Target, molybdopterin-guanine dinucleotide biosynthesis protein B from Helicobacter: MVRIVAFGGVSNSGKTTLIEKLILLLSDKYDILAIKHDSKNKAVFDTYGKDSEKFFRAGADVVISSNEKSAIFLHNKQELQKICLDFAFKDYIFIEGYKDIVIPRICVARGKIFYEEIKNSHAIAIDDMDLSWQKNSFCGEILNLNEVMMIFKWIEKNAKTPKELGWI

Starting design, a 76-residue minibinder: QKASPEVIAQLEAIVEAIRNSKTKEEFNALIDAFNKLLSDNGLEVWNIPPLIPPEIDRKEVEEKAKQAEQIVKDLQ

The two are predicted to dock like this:
Amino acid sequence: MVRIVAFGGVSNSGKTTLIEKLILLLSDKYDILAIKHDSKNKAVFDTYGKDSEKFFRAGADVVISSNEKSAIFLHNKQELQKICLDFAFKDYIFIEGYKDIVIPRICVARGKIFYEEIKNSHAIAIDDMDLSWQKNSFCGEILNLNEVMMIFKWIEKNAKTPKELGWI
Amino acid sequence: QKASPEVIAQLEAIVEAIRNSKTKEEFNALIDAFNKLLSDNGLEVWNIPPLIPPEIDRKEVEEKAKQAEQIVKDLQ
């Protein structure tokens, strides 16, 4: 059953870079899905004017199937739990965002951290290992952002299945 | 740093409610309220992590309540 972990932090915190490093480290051994919450509707999905884009614009959901890769474009919102269950055959799902959903969560931070950034977090990954700040400011686990293998060890221990999250 | 007596009373009420919570949803809402009250008053951020569903564990709730209680003592 797939194991699920989320990543929080502001856009320039290094959150996407950490996820990319984890995928690079792990993809030879593990089948990984990444989910990104596009909360501001800024994603650009397909190239304007291609056949698939024309079909989508006309109202169809679209599948593009090539020999070694595929894309799916859907008109409706896909709920996080449904996406995770549809990919329950994966080893890991790494989620960027969905800050209000309670799942094992690493907040990636550089510099000062505000409440809205660490809300619902179980660990923080920081570049500066000032232990005095860590002891006084956060009751969860503190990880070194530059120790990617140690962050994966935390994920192995703490990522949860849909059943353990109470989704099934 | 120190919190006003009014803020201390609010935090203490939340700690008591935490101990009496019956579901993870109730507990997590109270933890969020505790953390937010600290942040709204410019106090050092003490983010107590939420409990992950589906089951409430009374030992884990008491551990988190003790953490919150110690934070309140440190602010007096």
């Amino acid at each position: 059953m797939v194991r699920i972990v989320a990543f929080g932090g502001v856009s320039n915190s290094g959150k996407t870079t950490l996820i990319e490093k984890l995928i690079l480290l792990l993809s030879d051994k593990y089948d990984i899905l990444a989910i990104k919450h596009d909360s501001k509707n800024k994603a650009v999905f397909d190239t304007y004017g291609k056949d698939s884009e024309k079909f989508f614009r006309a109202g169809a959901d679209v599948v593009i199937s090539s020999n070694e890769k595929s894309a799916i474009f859907l008109h409706n919102k896909q709920e996080l739990q449904k996406i995770c269950l549809d990919f329950a055959f994966k080893d890991y799902i790494f989620i960027e965002g969905y800050k209000d959903i309670v799942i094992p969560r690493i907040c990636v931070a550089r510099g000062k951290i505000f409440y809205e950034e660490i809300k619902n977090s179980h660990a923080i990954a920081i570049d500066d290992m000032d232990l005095s700040w860590q002891k006084n400011s956060f009751c969860g686990e503190i990880l070194n952002l530059n120790e990617v293998m140690m962050i994966f060890k935390w994920i192995e221990k703490n990522a949860k299945t849909p059943k353990e999250l109470g989704w099934i | 740093q120190k919190a006003s007596p009014e803020v201390i009373a609010q935090l203490e009420a939340i700690v008591e409610a935490i101990r009496n919570s019956k579901t993870k949803e109730e507990f997590n809402a109270l933890i969020d309220a505790f953390n937010k009250l600290l942040s709204d008053n410019g106090l050092e951020v003490w983010n107590i992590p939420p409990l992950i569903p589906p089951e409430i564990d009374r030992k884990e709730v008491e551990e988190k309540a003790k953490q919150a209680e110690q934070i309140v003592k440190d602010l007096q």

The target site is mostly loops, including Val102 to Pro104, Lys119 to His122, Trp133 and Ser137 to Gly140, with helices contributing Tyr115, Ile118, Glu164 and Leu165. Every residue numbered above 100 is the target's, and every swap is in the binder. The complexes are modeled and the binding outcomes predicted from them, so nothing here is measured. Each variant is made from, and compared with, the best design so far, the incumbent.

The Asn35Phe, Ser39Ile, Val45His, Pro50His variant is predicted to bind the target worse than the start. It puts hydrophobic side chains on helix 2 and histidines in the following loop. Neither design docks reliably, so contacts can't explain the difference.

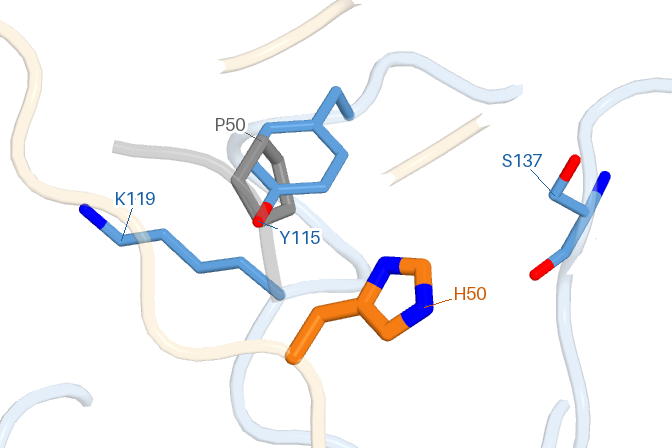
Pro50His with the old binder laid onto the new pose, showing the old side chain in gray, the new in orange, and target Tyr115, Lys119 and Ser137 in blue. Only one of the repeated predictions is pictured each time, with dashes for its possible hydrogen bonds; the text follows the consensus of the predictions, so the two can differ.

The Asp32Leu, Ile52Val variant shows poorer predicted binding. Helix 2 loses a negative charge and a loop side chain gets shorter, but the binder's placement remains too uncertain to interpret.

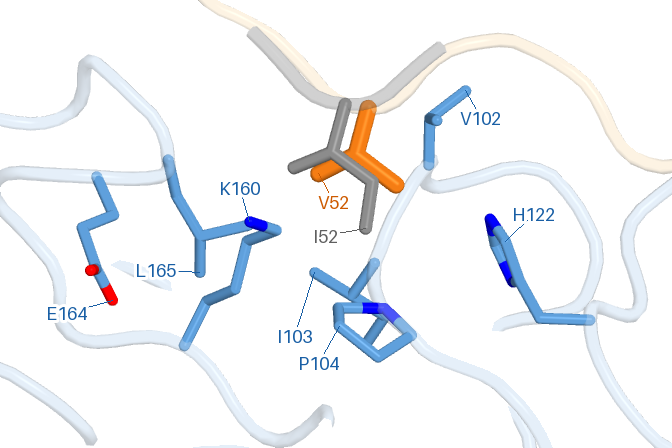
Ile52Val, with target residues including Val102, Pro104, His122 and Leu165.

Combining Asp32Ala, Val45Gln, Trp46Gln and Ile52Ala leaves a weaker binder in the model. The loop gives up much of its hydrophobic surface, though again there is no trustworthy complex to inspect. The start remains the incumbent.

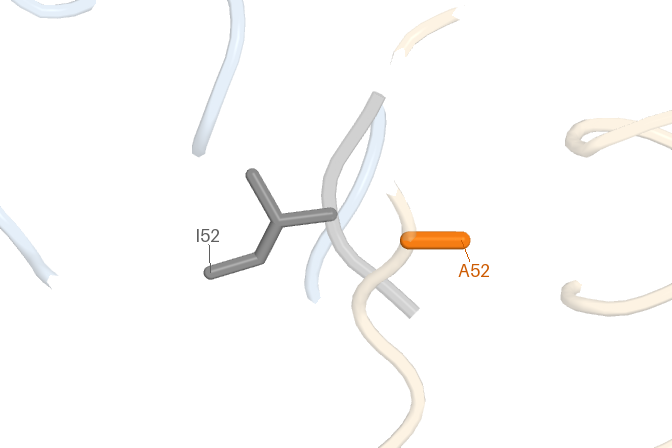
Ile52Ala with the old binder laid onto the new pose and no target residue close enough to draw.

All told, the Ser39Phe, Trp46Tyr variant is predicted to bind more strongly, and a well-defined complex appears. Phe39 on helix 2 lies against target Ile113, Tyr115 and Ile118, a hydrophobic patch that suits an aromatic ring, while Tyr46 in the loop rests on target Ser137. The swaps arrive together, so this comparison can't divide the credit. Both carry forward in the new incumbent.

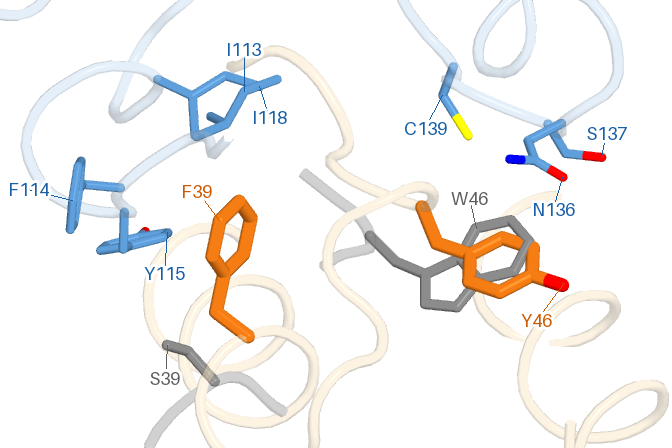
Ser39Phe and Trp46Tyr, with target residues including Ile113, Tyr115, Ile118 and Ser137.

With Val45Tyr, Pro50Thr and Ile71Val, predicted binding is greatly diminished and the docking becomes uncertain. In the incumbent's loop, Val45 sits against target Trp133 and Asn136, and Pro50 meets Val102, Asn120 and His122, with a backbone hydrogen bond to that histidine. Ile71 on helix 3 only grazes target Cys139. Losing proline's rigidity or crowding position 45 could each account for the drop.

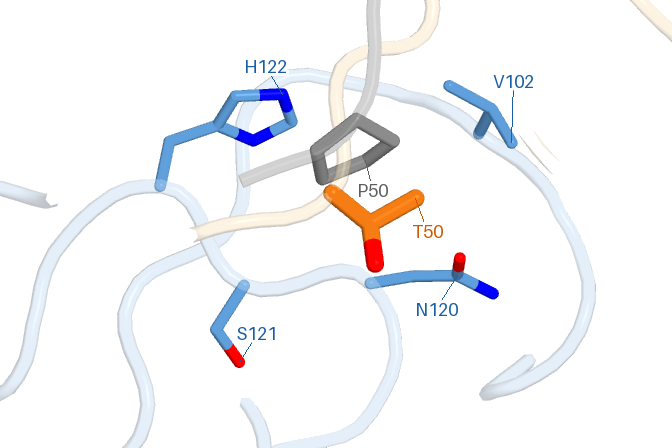
Pro50Thr laid onto the incumbent's pose, with target Val102, Asn120, Ser121 and His122.

What is modeled next is Phe39Asn with Ile48Ala, and it appears to impair binding severely, leaving no dependable complex. Asparagine replaces the ring on the target's Ile113, Tyr115 and Ile118 patch, and alanine cuts back the loop side chain that covered target Cys139. Shedding hydrophobic contact in both places is a plausible cause.

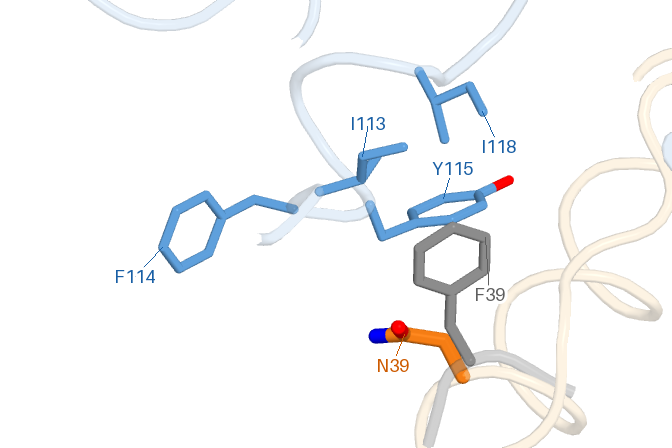
Phe39Asn laid onto the incumbent's pose, with target Ile113, Phe114, Tyr115 and Ile118.

The Phe39Ser, Pro53Thr variant is predicted to bind about as well as the incumbent, which stays. Ser39 reaches only Tyr115 of the target patch, and binder Asp32 stops packing there. In the loop, Thr53 brushes target Glu164 where proline leaned on Leu165. Meanwhile, binder Glu44 gains a hydrogen bond to target Ser137, and binder Asn47 bonds to the backbone of Ile118 and Ser121. These gains, or the change at 53, may offset the lost ring, so Phe39 isn't indispensable.

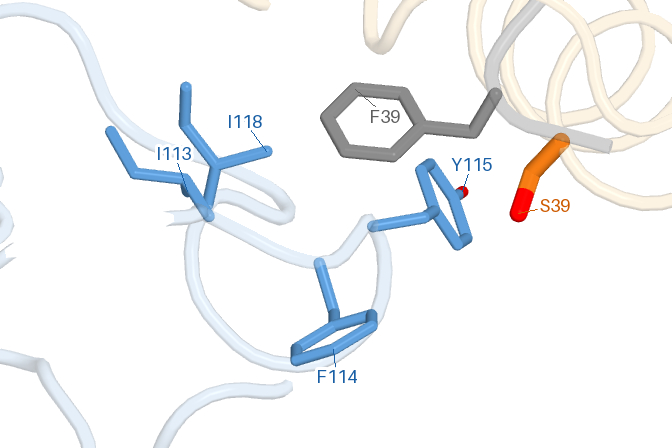
Phe39Ser, with target Ile113, Phe114, Tyr115 and Ile118.

The Asn35His, Phe39Trp, Leu51Gly variant shows far poorer computed binding and has no clear placement. Asn35 and Phe39 both contact target Tyr115 from helix 2, so larger rings may crowd it. Leu51 hardly reaches target Val102, but glycine there could still hurt by loosening the loop.

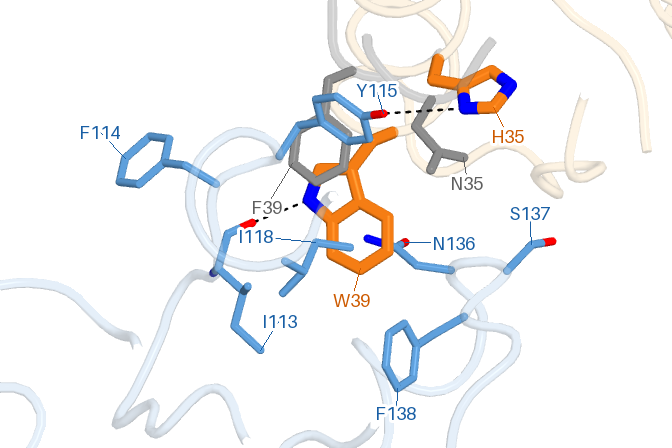
Phe39Trp and Asn35His, with target residues including Ile113, Tyr115, Ile118 and Ser137.

Together, Asp32Met, Lys36Val, Glu44Tyr and Pro53Phe leave a much weaker predicted binder, with no convincing complex. Asp32 hydrogen bonds to target Tyr115, and Lys36 lies against the same residue. Methionine can't reproduce the carboxylate's bonding, and valine is short and a poorer helix former. The loop swaps may contribute too, adding rings at 44, which had no steady contact, and at 53, beside target Leu165.

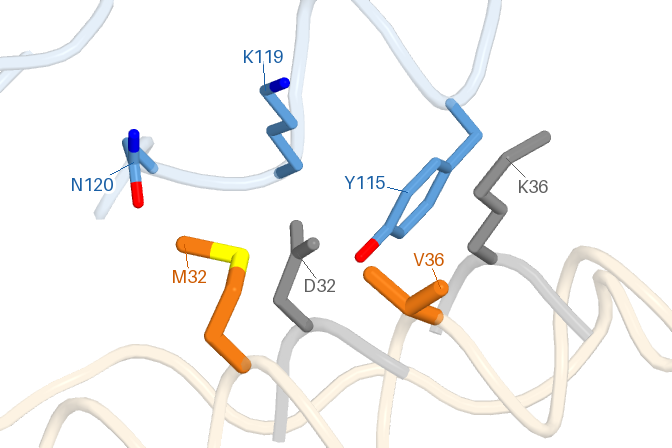
Asp32Met and Lys36Val, with target Tyr115, Lys119 and Asn120.

Overall, the Pro53Ala variant is expected to bind the target more strongly, and it becomes the incumbent. This lone swap trades proline's packing against target Leu165 for a glancing touch on Glu164, so the contacts don't explain the gain. Perhaps freeing the backbone here lets the neighboring loop settle better.

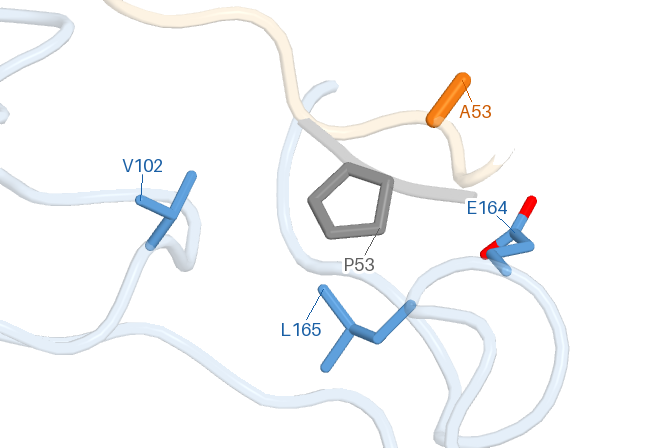
Pro53Ala, with target Val102, Glu164 and Leu165.

With Ile14Leu, Phe27Leu, Val45Pro and Asn47Ser, predicted binding is enhanced, and all four carry forward. Asn47 had touched target Ile118 and Phe138 and bonded to the Ile118 backbone. Ser47 instead pairs backbone to backbone with target Ser137 and Cys139. Pro45 keeps valine's contact with target Trp133 and adds Ser137, possibly also stiffening the loop in a useful shape.

Positions 14 and 27, in helices 1 and 2, have no lasting target contact before or after. Elsewhere, binder Lys24 bonds to the target's Leu165 backbone, Glu44 forms a salt bridge with target Lys112, and Pro49 reaches target Phe138, while Asp32 and Asn35 give up some of the hold on Tyr115. The shift is too broad to pin on one swap.

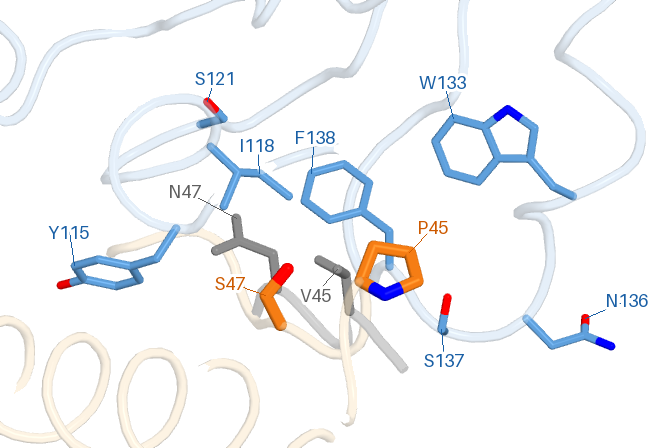
Asn47Ser and Val45Pro, with target residues including Ile118, Trp133, Ser137 and Phe138.

The model in this case has Lys24Arg, Glu25Lys and Glu44Leu, which appear to enhance binding and give a new incumbent. Leu44 exchanges the salt bridge to target Lys112 for packing against Ser137. On helix 2, Arg24 loses the bond to target Leu165 and merely skims it, while position 25 still makes no steady contact.

Binder Asp32 and Asn35 recover their contacts with target Tyr115, although Phe39 leaves Ile118, and Pro45 and Tyr46 leave Ser137. Exposed polar pairs compete with water and are often worth little, so reseating helix 2 may outweigh these losses.

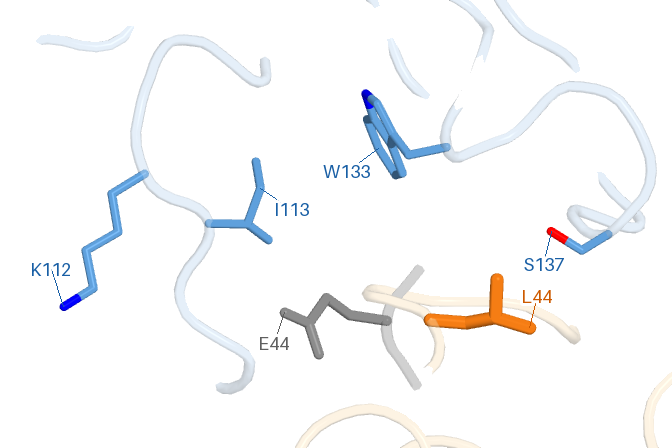
Glu44Leu, with target Lys112, Ile113, Trp133 and Ser137.

The Gln67Phe variant is predicted to bind far worse. Gln67 reaches from helix 3 to lie against target Cys139, and this swap alone is enough to lose the defined complex. A rigid ring may not fit where a slim, flexible, polar side chain does.

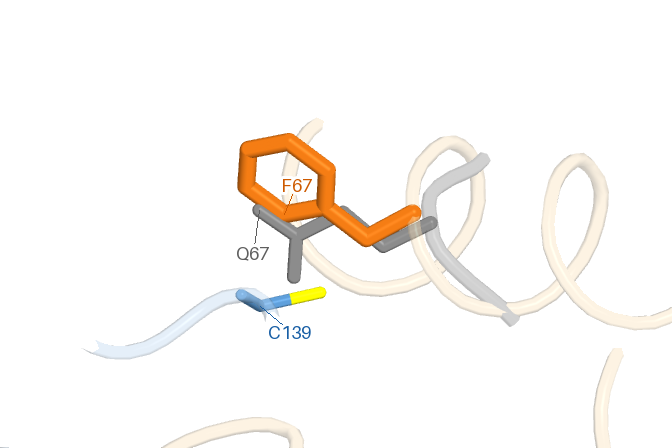
Gln67Phe, with target Cys139.

The Phe39Asp, Tyr46Ile, Pro49Trp, Ile52Tyr variant shows much poorer modeled binding and can't be placed reliably. Aspartate brings a charge to the target's hydrophobic Ile113, Phe114 and Tyr115. Isoleucine removes the Tyr46 ring, by now nestled among target Ile118, Lys119, Ser121 and Phe138, along with the hydroxyl suited to bonding the Asn120 and Ser121 backbone. Pro49 and Ile52 both touch target His122, where big aromatics may clash. Any of these could be responsible.

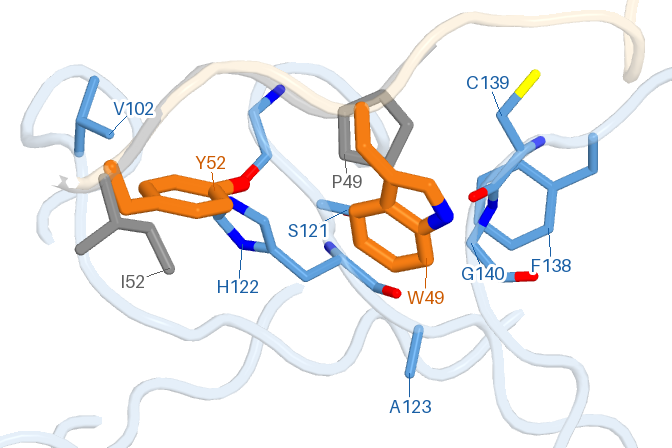
Pro49Trp and Ile52Tyr laid onto the incumbent's pose, with target residues including His122, Phe138 and Cys139.

Introducing Arg19Lys, Lys36Gln, Pro50Gly and Pro54Gly leaves a far weaker binder by prediction, with the docking unresolved. Arg19 on helix 1 has no stable target contact, whereas Lys36 lines target Tyr115. Pro50 sits on target Val102, Asn120 and His122, and Pro54 on Leu165 and Gly166. The glycines remove that packing surface and probably make the loop costlier to order.

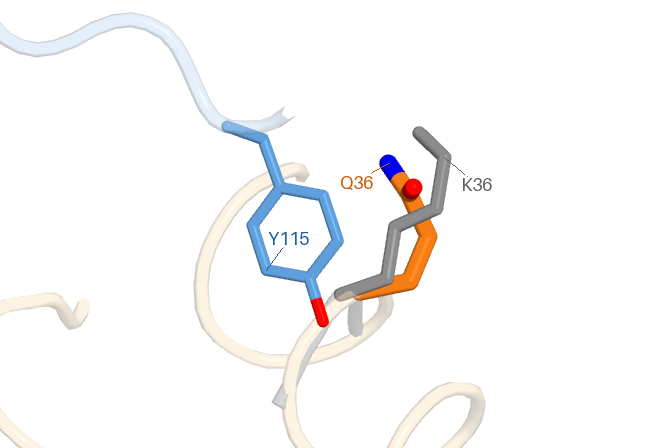
Lys36Gln laid onto the incumbent's pose, with target Tyr115.

Taken as a whole, the Asp32Glu, Phe39Leu, Pro45Asp variant is computed to bind much more weakly, and no firm arrangement emerges. Glutamate keeps the charge at 32, but its extra length may spoil the hydrogen bonding to target Tyr115. Leucine offers less flat surface to the patch around target Ile113, and Asp45 puts a charge where proline lay against target Trp133.

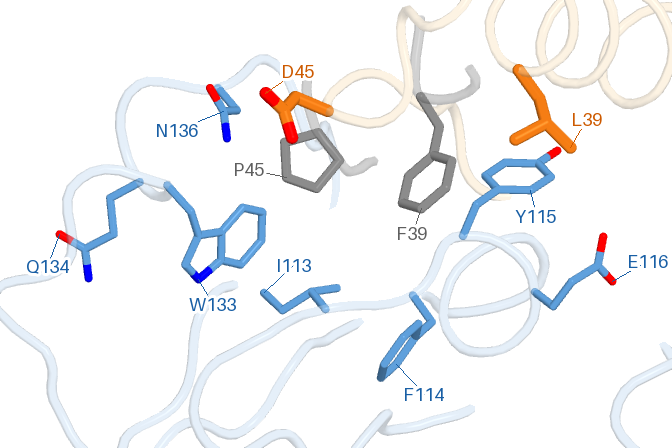
Pro45Asp and Phe39Leu, with target residues including Ile113, Phe114, Tyr115 and Trp133.

With Tyr46Trp, predicted binding is diminished, so tyrosine stays. Tryptophan still docks, keeping target Ile118 and Ser121 and reaching His122, Ala123, Ile124 and Gly140. However, it loses Lys119, Phe138 and the hydrogen bond to the Asn120 backbone, retaining the bond to Ser121. Binder Pro49 also comes off Phe138. This isolated reversal suggests that tyrosine's fit and hydrogen bonding matter more than a larger ring's reach.

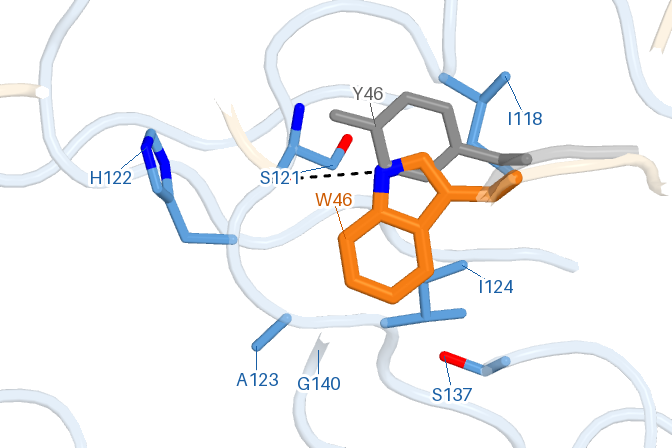
Tyr46Trp, with target residues including Ile118, Ser121, His122 and Ile124.

The best design overall is the incumbent carrying Ile14Leu, Lys24Arg, Glu25Lys, Phe27Leu, Ser39Phe, Glu44Leu, Val45Pro, Trp46Tyr, Asn47Ser and Pro53Ala. It is predicted to bind far better than the start, with a confidently modeled interface.

Its sequence: QKASPEVIAQLEALVEAIRNSKTRKELNALIDAFNKLLFDNGLLPYSIPPLIAPEIDRKEVEEKAKQAEQIVKDLQ

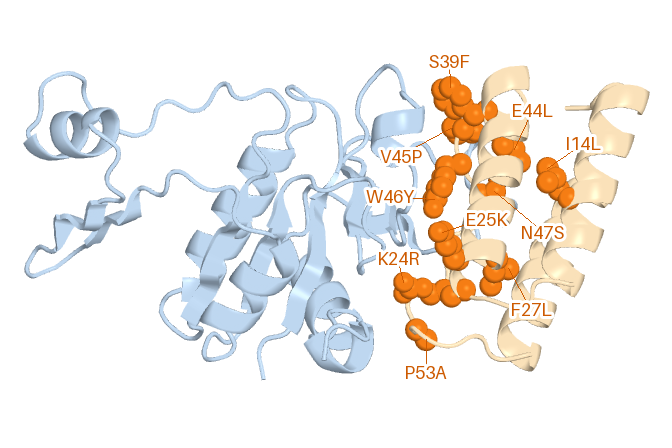
The whole final complex, with the target pale blue, the binder pale orange, and side chains that differ from the start as orange spheres.

The predictions favor a binder that holds target Tyr115 with a helix and lays a well-shaped loop across the neighboring surface. On the helix, that means a short hydrogen-bonding Asp32, packing from Asn35 and Lys36, and phenylalanine at 39 against target Ile113 to Tyr115, although serine there is tolerated alongside Pro53Thr.

In the loop, the best-supported preferences are tyrosine over tryptophan at 46, bonding to the target's Asn120 and Ser121 backbone, and alanine over proline at 53. The other loop preferences rest on grouped swaps: nonpolar Leu44 and Pro45 against target Ser137 and Trp133, a small Ser47 pairing its backbone with Cys139, compact Pro49, Pro50 and Ile52 around His122, and Pro54 on Leu165. On helix 3, the models prefer glutamine at 67 beside target Cys139 and strongly disfavor phenylalanine. With less certainty about individual causes, they also argue against glycines in the loop, acids at 39 or 45, and bulky aromatics where smaller side chains already fit.